Side-chain changes in a nanobody modelled against Immunity protein 51

The target, Immunity protein 51, had the sequence: MTEAIDHADLAPLSLFDTSPGNYSLILSDNHFAEAADLFEAAGQEVSGYCWDAVAHTAVRVHAPELADRIGGFDPEAGMMCVYGNDEAALRELGLILSGAFHDRAKLAALIEVTDPGDWD

The starting binder, a nanobody of 120 residues, had the sequence: EVQLVESGGGLVQPGGSLRLSCAASGFTFSNYLMAWFRQAPGKEREFVAESPNPNIVNYGASVVGRFTMSRDDSKNTVYLQMNSLRAEDTAVYYCAAQSIGPERRGYKYWGQGTLVTVSS

In silico complex, binder last:
């Protein structure tokens, strides 16, 4: 019951345990078209790597204390993935990214300050 | 050996409802993001819904509020409850699976599809 409410705040990102005490925050390629134009304006073909770059930027800009609480980043072209054993940290990152997903000005601002080396 | 088998398609009137099922075998179901897609004649395949685990579902914009996806990992089955059906929902509906793990290379397994026709 509470899981569905918590997910609504994170949508379209999904946060779930992959094994006891191990969590993944994902954004699948089913949601990449929504902001493809913003990434294209920055010279990038939208992908899980693009959203991964935005996730790194979101941590740096909005929540740098999360950096030590995230286990790692494991993107693929078809899916952004951030994992770790600290669900609350991943949830906080997920809320930031969901907010950017739904607010073009927020997403554009993150893209603008993304380190050029993080796109790769 | 891997099989995804959809069922429940048929002819229905506008405003009606149908429930689709997809029975899966041959892989560890809980390691997969399960999804529904649809394809109308002459159109590109469209994302309908996705579920990385039983507690999380994300929907395509054209079906949100009308369709409900669920999954029952104990039965290796996903469902799509389709309500308030419209003529534009006419399509072949496909069940598909994408690994949540390190081999996230898009949807690896696809069903053969089940036809839904919404017509008076």
């Amino acid at each position: 019951m509470t899981e569905a409410i918590d997910h609504a705040d994170l949508a379209p990102l999904s946060l779930f345990d992959t094994s006891p005490g191990n969590y993944s925050l994902i954004l699948s390629d089913n949601h990449f078209a929504e902001a493809a134009d913003l990434f294209e304006a920055a010279g990038q073909e939208v992908s899980g790597y693009c959203w991964d770059a935005v996730a790194h930027t979101a941590v740096r800009v909005h929540a740098p204390e999360l950096a030590d609480r995230i286990g790692g980043f494991d993107p693929e072209a078809g899916m952004m993935c951030v994992y770790g054993n600290d669900e609350a940290a991943l949830r906080e990152l997920g809320l930031i990214l969901s907010g950017a997903f739904h607010d073009r000005a927020k997403l554009a601002a993150l893209i603008e300050v993304t380190d050029p080396g993080d796109w790769d | 050996e891997v099989q995804l088998v959809e069922s429940g398609g048929g002819l229905v009137q506008p405003g009606g409802s149908l429930r689709l099922s997809c029975a899966a075998s041959g892989f560890t179901f809980s390691n997969y993001l399960m999804a529904w897609f649809r394809q109308a004649p002459g159109k590109e395949r469209e994302f309908v819904a996705e579920s990385p685990n039983p507690n999380i579902v994300n929907y395509g914009a054209s079906v949100v509020g009308r369709f409900t996806m669920s999954r029952d990992d104990s039965k290796n089955t996903v469902y799509l409850q389709m309500n308030s059906l419209r003529a534009e929902d006419t399509a072949v509906y496909y069940c598909a699976a994408q690994s949540i793990g390190p081999e996230r290379r898009g949807y690896k397994y696809w069903g053969q599809g089940t036809l839904v026709t919404v017509s008076s």

Residues are numbered sequentially along each chain, not by an antibody scheme. All structures were predicted, and every verdict on binding was computed from their interfaces rather than measured.

The site combined a strand surface, including target S14, F16, I26, M79 and C81, with polar and acidic residues in the surrounding helices and loops. In the starting model, binder P52 and I56 of CDR2 and I100 of CDR3 lay against target F16, with I56 also reaching H7 and S14. Binder N58 hydrogen-bonded to target H7, S14 and the backbone of P12. Binder E50 hydrogen-bonded to target S28, N30 and H31, beside the framework residue F47. In CDR3, R104 formed a salt bridge and a backbone hydrogen bond with target D74, and Y107 bonded to target N30. Each mutant was made from, and compared with, the best design so far, here called the working design.

The first mutant changed E to D at position 50 and I to G at position 56, and predicted affinity decreased sharply. No reliable pose was found. Aspartate keeps the charge of glutamate but is one carbon shorter, and may have fallen short of target S28, N30 and H31. Glycine removed the side chain that had covered target H7, S14 and F16. Either loss could have been responsible, and the starting design was retained.

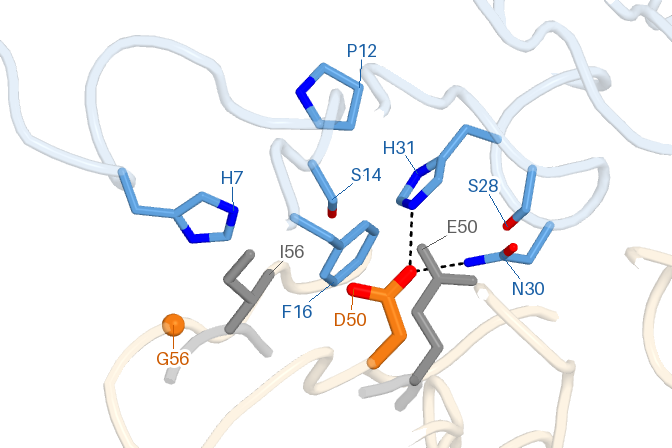
Binder changes E50D and I56G near target H7, F16, N30 and H31, with old side chains gray, new ones orange and target residues blue. In every panel, a dashed line is a polar contact in that particular model; some don't hold up in repeat predictions, and the text doesn't count them.

Changing P to D at position 52, N to V at position 55 and R to K at position 104 was computed to be highly unfavorable. The complex could not be modelled with confidence. Aspartate put a charge where proline had met the ring of target F16, and lysine, though still positive, lacks arginine's broad hydrogen-bonding group for target D74. Binder N55 had had no regular contact to lose.

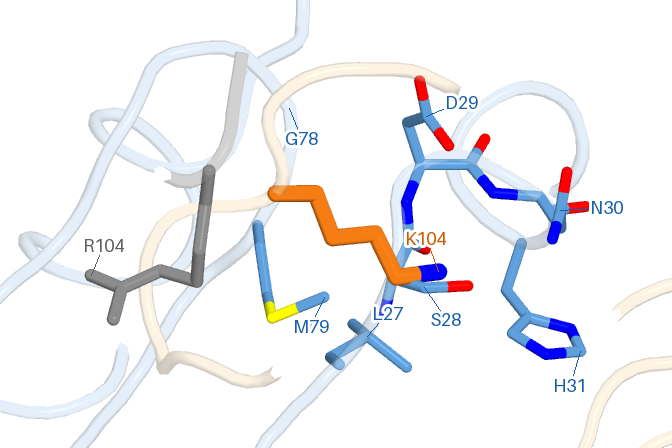
R104K, laid onto the earlier design's pose, with target D29, N30, G78 and M79.

With S to T at position 30 in CDR1 and N to T at position 53 in CDR2, predicted affinity increased. Binder position 30 stayed clear of the target, but T53 settled against target F16, which asparagine had only grazed. Threonine's methyl group plausibly suited the aromatic ring better than an amide did. Elsewhere, binder K108 gained a salt bridge to target D29 and a hydrogen bond to N30, while binder Y107 lost its bond to N30. Both changes entered the working design.

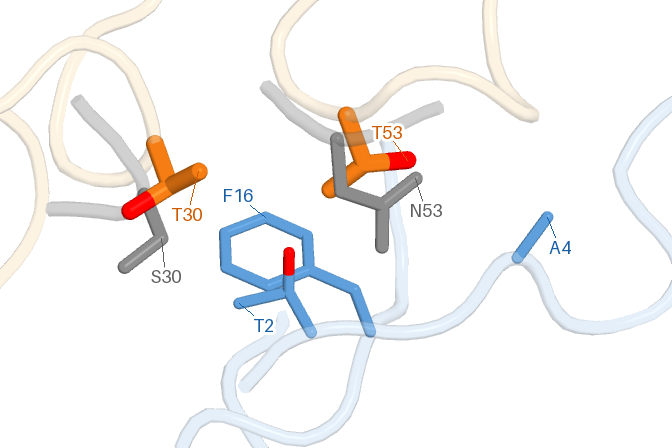
N53T and S30T, with target T2, A4 and F16.

The next mutant, S to N at position 99 and R to F at position 105, was computed to be favorable. Neither original CDR3 residue had made a lasting contact, N99 made none, and F105 merely brushed target E76. The contacts therefore did not explain the gain. Both changes were carried forward.

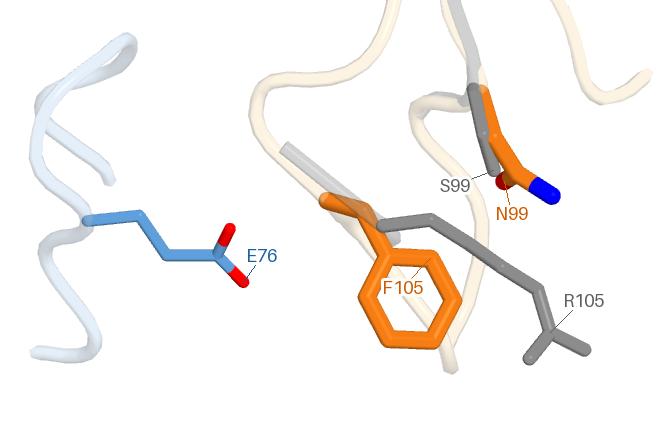
R105F and S99N, with target E76.

Predicted affinity decreased greatly with N to V at position 58, R to Q at position 104 and F to S at position 105. No dependable pose emerged. Valine cannot reproduce the side-chain hydrogen bonds that N58 had offered to target H7, S14 and P12, and neutral glutamine cannot form a salt bridge with target D74. Two polar attachments were thus probably weakened at once, along with the slight touch of F105 on target E76.

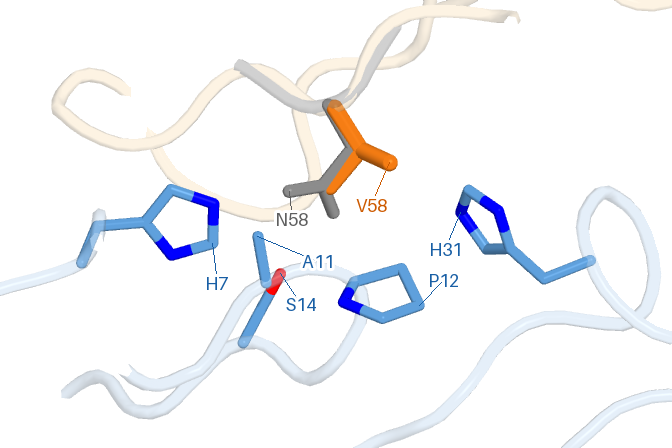
N58V, laid onto the earlier design's pose, with target H7, P12 and S14.

A mutant with P to Y at position 52 and I to L at position 56 was computed to be strongly unfavorable. L56 kept the same partners as isoleucine, target H7, S14 and F16, whereas Y52 left F16 and lay against S14 and I26. The large ring may not have fitted the space that proline filled, although leucine's different branching could also have loosened the fit.

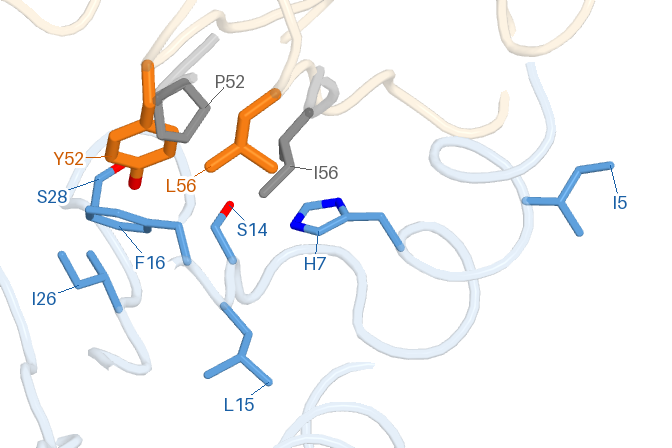
I56L and P52Y, with target H7, S14, F16 and I26.

When P was changed to L at position 52 and K to V at position 108, predicted affinity decreased steeply. L52 still touched target F16, but binder T53 and I56 no longer did, and I56 also left S14. This suggested that proline had helped shape the loop for its neighbors. V108 gave up the salt bridge to target D29 and the bond to N30. A new contact between binder F105 and target M79 did not compensate.

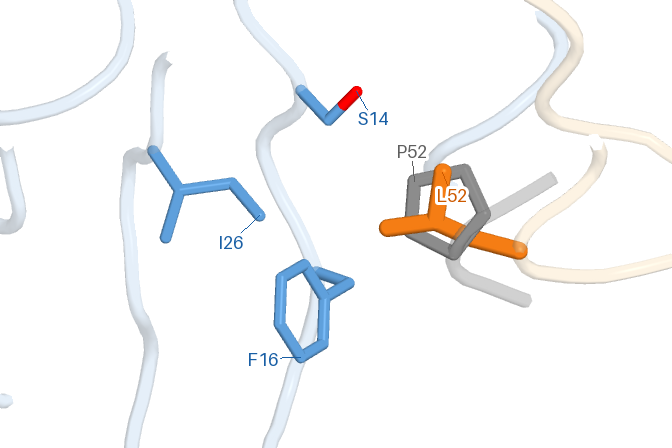
P52L, with target S14, F16 and I26.

The changes I to V at position 56 and F to Y at position 105 brought a large decrease in predicted affinity. Valine, one carbon smaller, still met target H7 and S14 but did not reach F16. Y105 skimmed target E76 as phenylalanine had, and binder K108 lost its hydrogen bond to target N30. The thinner cover on F16 was a plausible cause, though it was not tested alone.

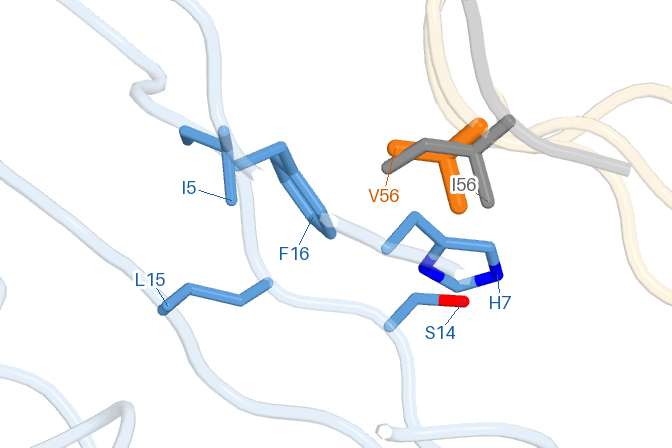
I56V, with target H7, S14 and F16.

Combining I to Y at position 56 with K to L at position 108 was computed to be very unfavorable, and left the binder without a well-defined pose. Tyrosine may have been too bulky for the space among target H7, S14 and F16. Leucine had neither the charge nor the donor group with which lysine had engaged target D29 and N30.

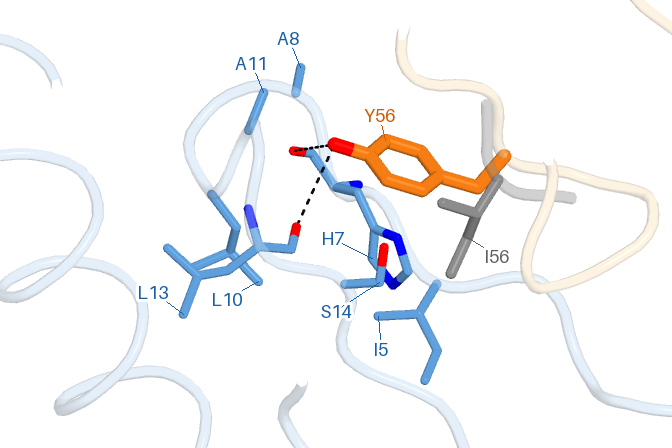
I56Y, with target H7, A11, L13 and S14.

Another mutant carried I to T at position 56, R to E at position 104 and F to Y at position 105, and its predicted affinity decreased drastically. Its placement was uncertain. Threonine is branched like isoleucine but smaller and more polar, probably a poorer partner for target F16. Glutamate reversed the charge facing target D74, so attraction may have become repulsion. The tyrosine altered only a marginal contact with target E76.

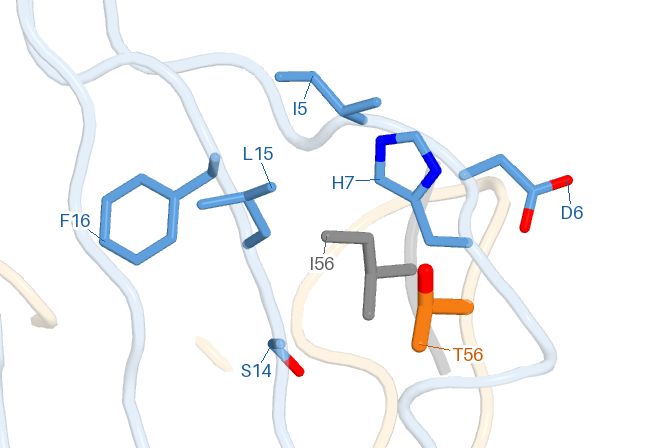
I56T, with target H7, S14 and F16.

The pairing of N to Y at position 58 with F to Y at position 105 was computed to be markedly unfavorable. No convincing complex was obtained. The compact amide of N58 had bonded to target H7, S14 and the P12 backbone, and tyrosine's single hydroxyl, at the far end of a ring, was unlikely to do the same. Y105 appeared only alongside other changes, so its own effect remained unknown.

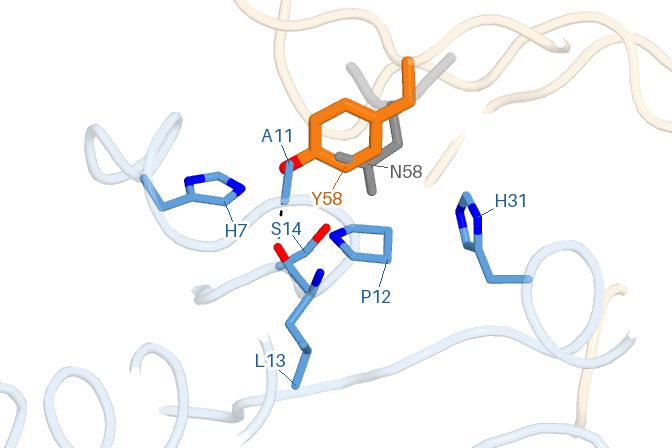
N58Y, with target H7, P12, S14 and H31.

For I to V at position 56 with R to H at position 104, predicted affinity decreased substantially. The binder shifted on the target. V56 kept only a faint contact with target H7, and binder N58 lost its hydrogen bond to that residue. Histidine, shorter than arginine and mostly uncharged, lost target D74 and C81 and only grazed E76. Both loops appeared to have loosened their hold.

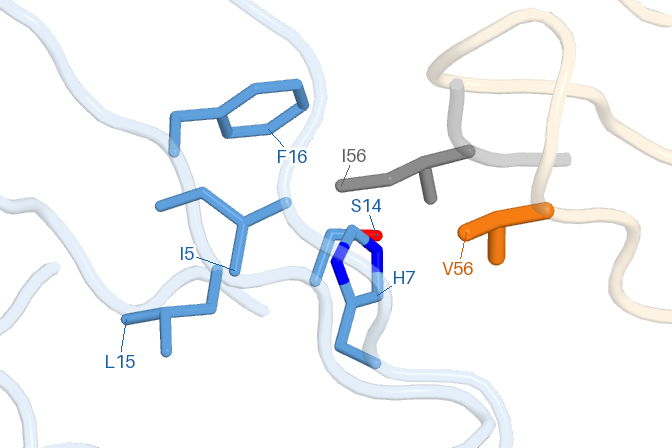
I56V, with target H7, S14 and F16.

Changing T to S at position 53 and I to R at position 56 caused predicted affinity to decrease sharply, with no trustworthy pose. Serine lacks the methyl group of the threonine that had rested on target F16, and arginine brought a long, charged chain to the same patch. Together they probably stripped nonpolar cover from the ring.

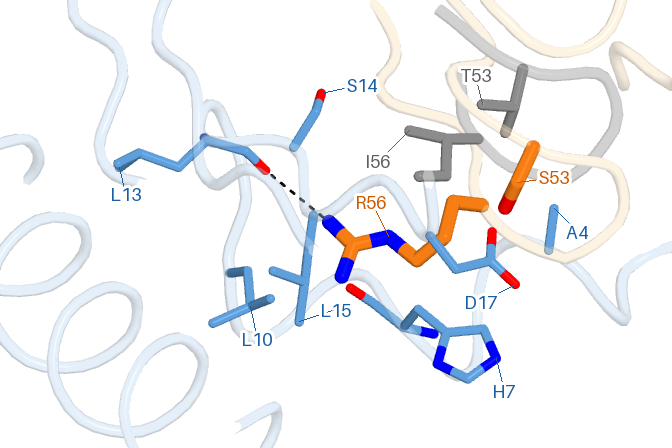
I56R and T53S, with target H7, S14, L15 and D17.

The mutant with P to F at position 52, V to P at position 57 and R to H at position 104 was computed to be severely unfavorable. The prediction did not settle on a binding mode. Phenylalanine added bulk beside target F16, and histidine was unlikely to keep the salt bridge to target D74. V57 had hardly touched target H7, but a proline there could have distorted the backbone between binder I56 and N58.

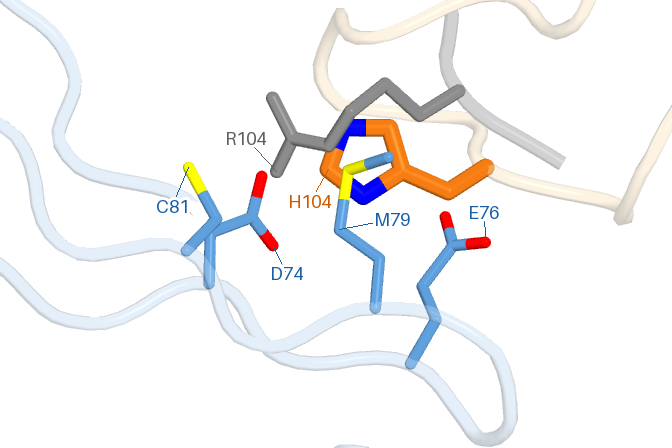
R104H, with target D74, E76, M79 and C81.

A large decrease in predicted affinity followed I to T at position 56 and N to Q at position 58. The model gave no secure pose. Glutamine preserves the amide but holds it one carbon farther out, which may have spoiled the bonds to target H7, S14 and P12. Threonine meanwhile offered less nonpolar surface to target F16.

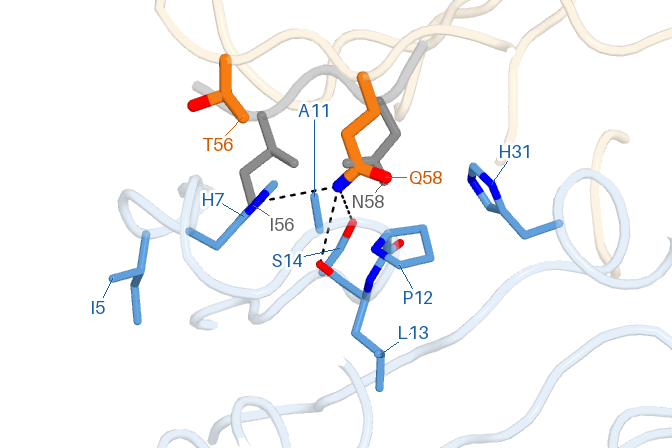
N58Q and I56T, with target H7, P12 and S14.

The changes L to D at position 33 and R to Y at position 104 were computed to be strongly unfavorable, and no pose could be assigned reliably. L33, in CDR1, had lightly touched target I26, S28 and N30, so aspartate may have been partly buried without a countercharge. Tyrosine could not replace the ionic pairing of arginine with target D74.

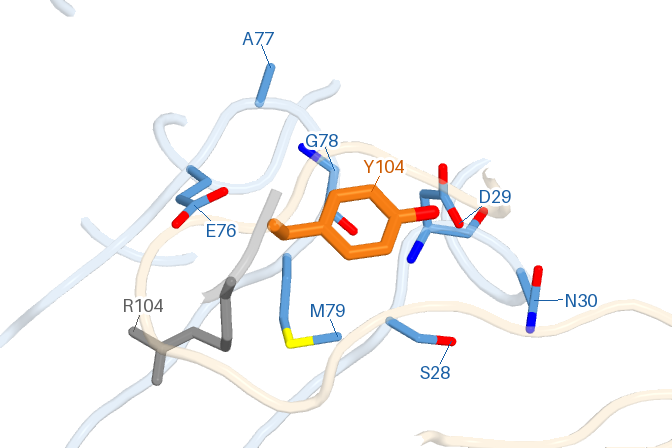
R104Y, laid onto the earlier design's pose, with target D29, N30, E76 and M79.

With R to E at position 104 and G to D at position 106, predicted affinity decreased greatly. The binder's position was left unresolved. The mutant exchanged a salt bridge for two negative charges in a loop facing target D74 and E76, making repulsion a reasonable explanation. G106 had made no persistent contact, but its flexibility may also have mattered.

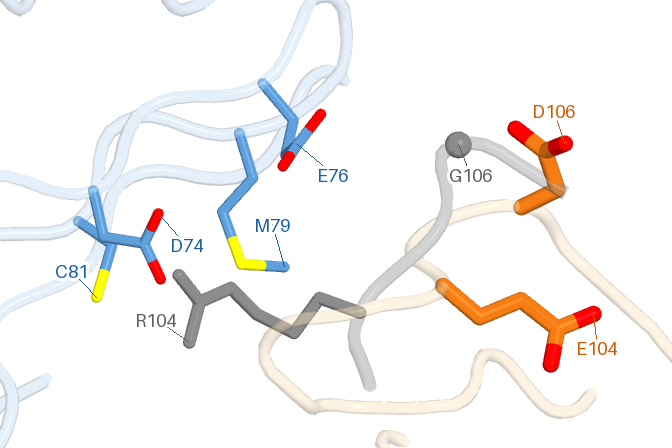
R104E and G106D, with target D74, E76, M79 and C81.

Introducing I to Q at position 56 and G to N at position 106 was computed to be highly unfavorable. Q56 formed hydrogen bonds to target H7 and S14 but left F16, while N106 came against target E76 and binder P52 gained a contact with target S14. Binder N58 lost its bond to target H7, and binder K108 its bond to target N30. The new polar contacts apparently did not repay the lost packing and displaced bonds.

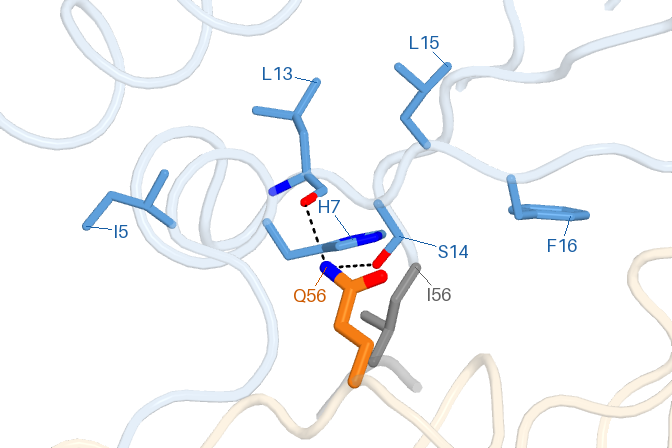
I56Q, with target H7, S14 and F16.

A mutant with N to E at position 55, V to I at position 57 and Y to E at position 107 was computed to be favorable. E55 only brushed target H7, and neither I57 nor E107 held a contact, so the effect was probably indirect. Binder Q98 gained a hydrogen bond to target S28, and binder F105 came to rest on target M79 and C81. Hydrogen bonds were lost from binder E50 to target S28, from N58 to H7, and from R104 to the D74 backbone. All three changes were kept.

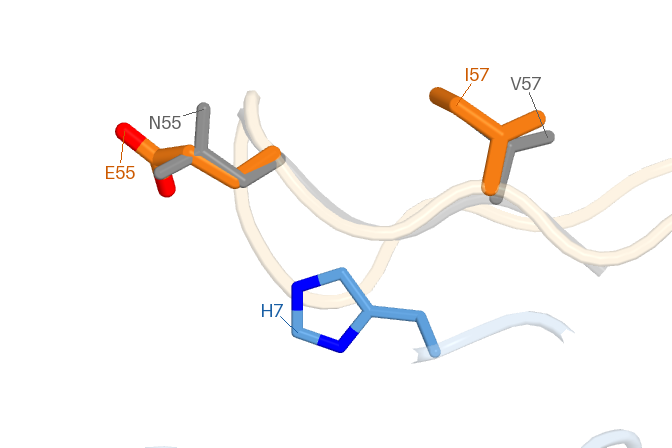
N55E and V57I, with target H7.

This mutant was the best design overall, with a confidently modelled interface and a large increase in predicted affinity over the start. It carried T30, T53, E55, I57, N99, F105 and E107, and its sequence was: EVQLVESGGGLVQPGGSLRLSCAASGFTFTNYLMAWFRQAPGKEREFVAESPTPEIINYGASVVGRFTMSRDDSKNTVYLQMNSLRAEDTAVYYCAAQNIGPERFGEKYWGQGTLVTVSS

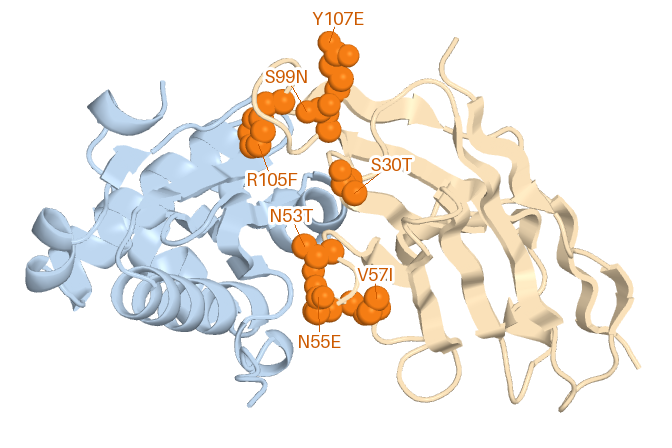
The whole final complex, with the target pale blue, the binder pale orange and side chains that differ from the start as orange spheres.

Taken together, the predictions favored close, modestly sized side chains around target F16, supplied by binder P52, T53, I56 and I100. Every mutant that replaced P52 or I56 was computed to be much worse, even with leucine or valine, although none of these changes was made alone. The polar parts of the site were served by a short amide at binder position 58 for target S14 and P12, glutamate at 50 for N30 and H31, glutamine at 98 for S28 and the G78 backbone, and lysine at 108 for D29 and N30. Aromatic residues completed the interface, with binder F37 and F47 against target N30, and F105 over E76, M79 and C81.

The predictions argued against added bulk or charge beside target F16, against altering the reach of binder E50 or N58, and against nonpolar replacements for K108. They also favored keeping R104, since every mutant lacking it fared far worse, although it was not among the main contacts of the final model. Acidic residues at binder positions 104 and 106 were disfavored in the combinations tried, whereas one at 107 was tolerated. The computed gains came from mutants that changed positions with little or no direct contact and left the central side chains in place.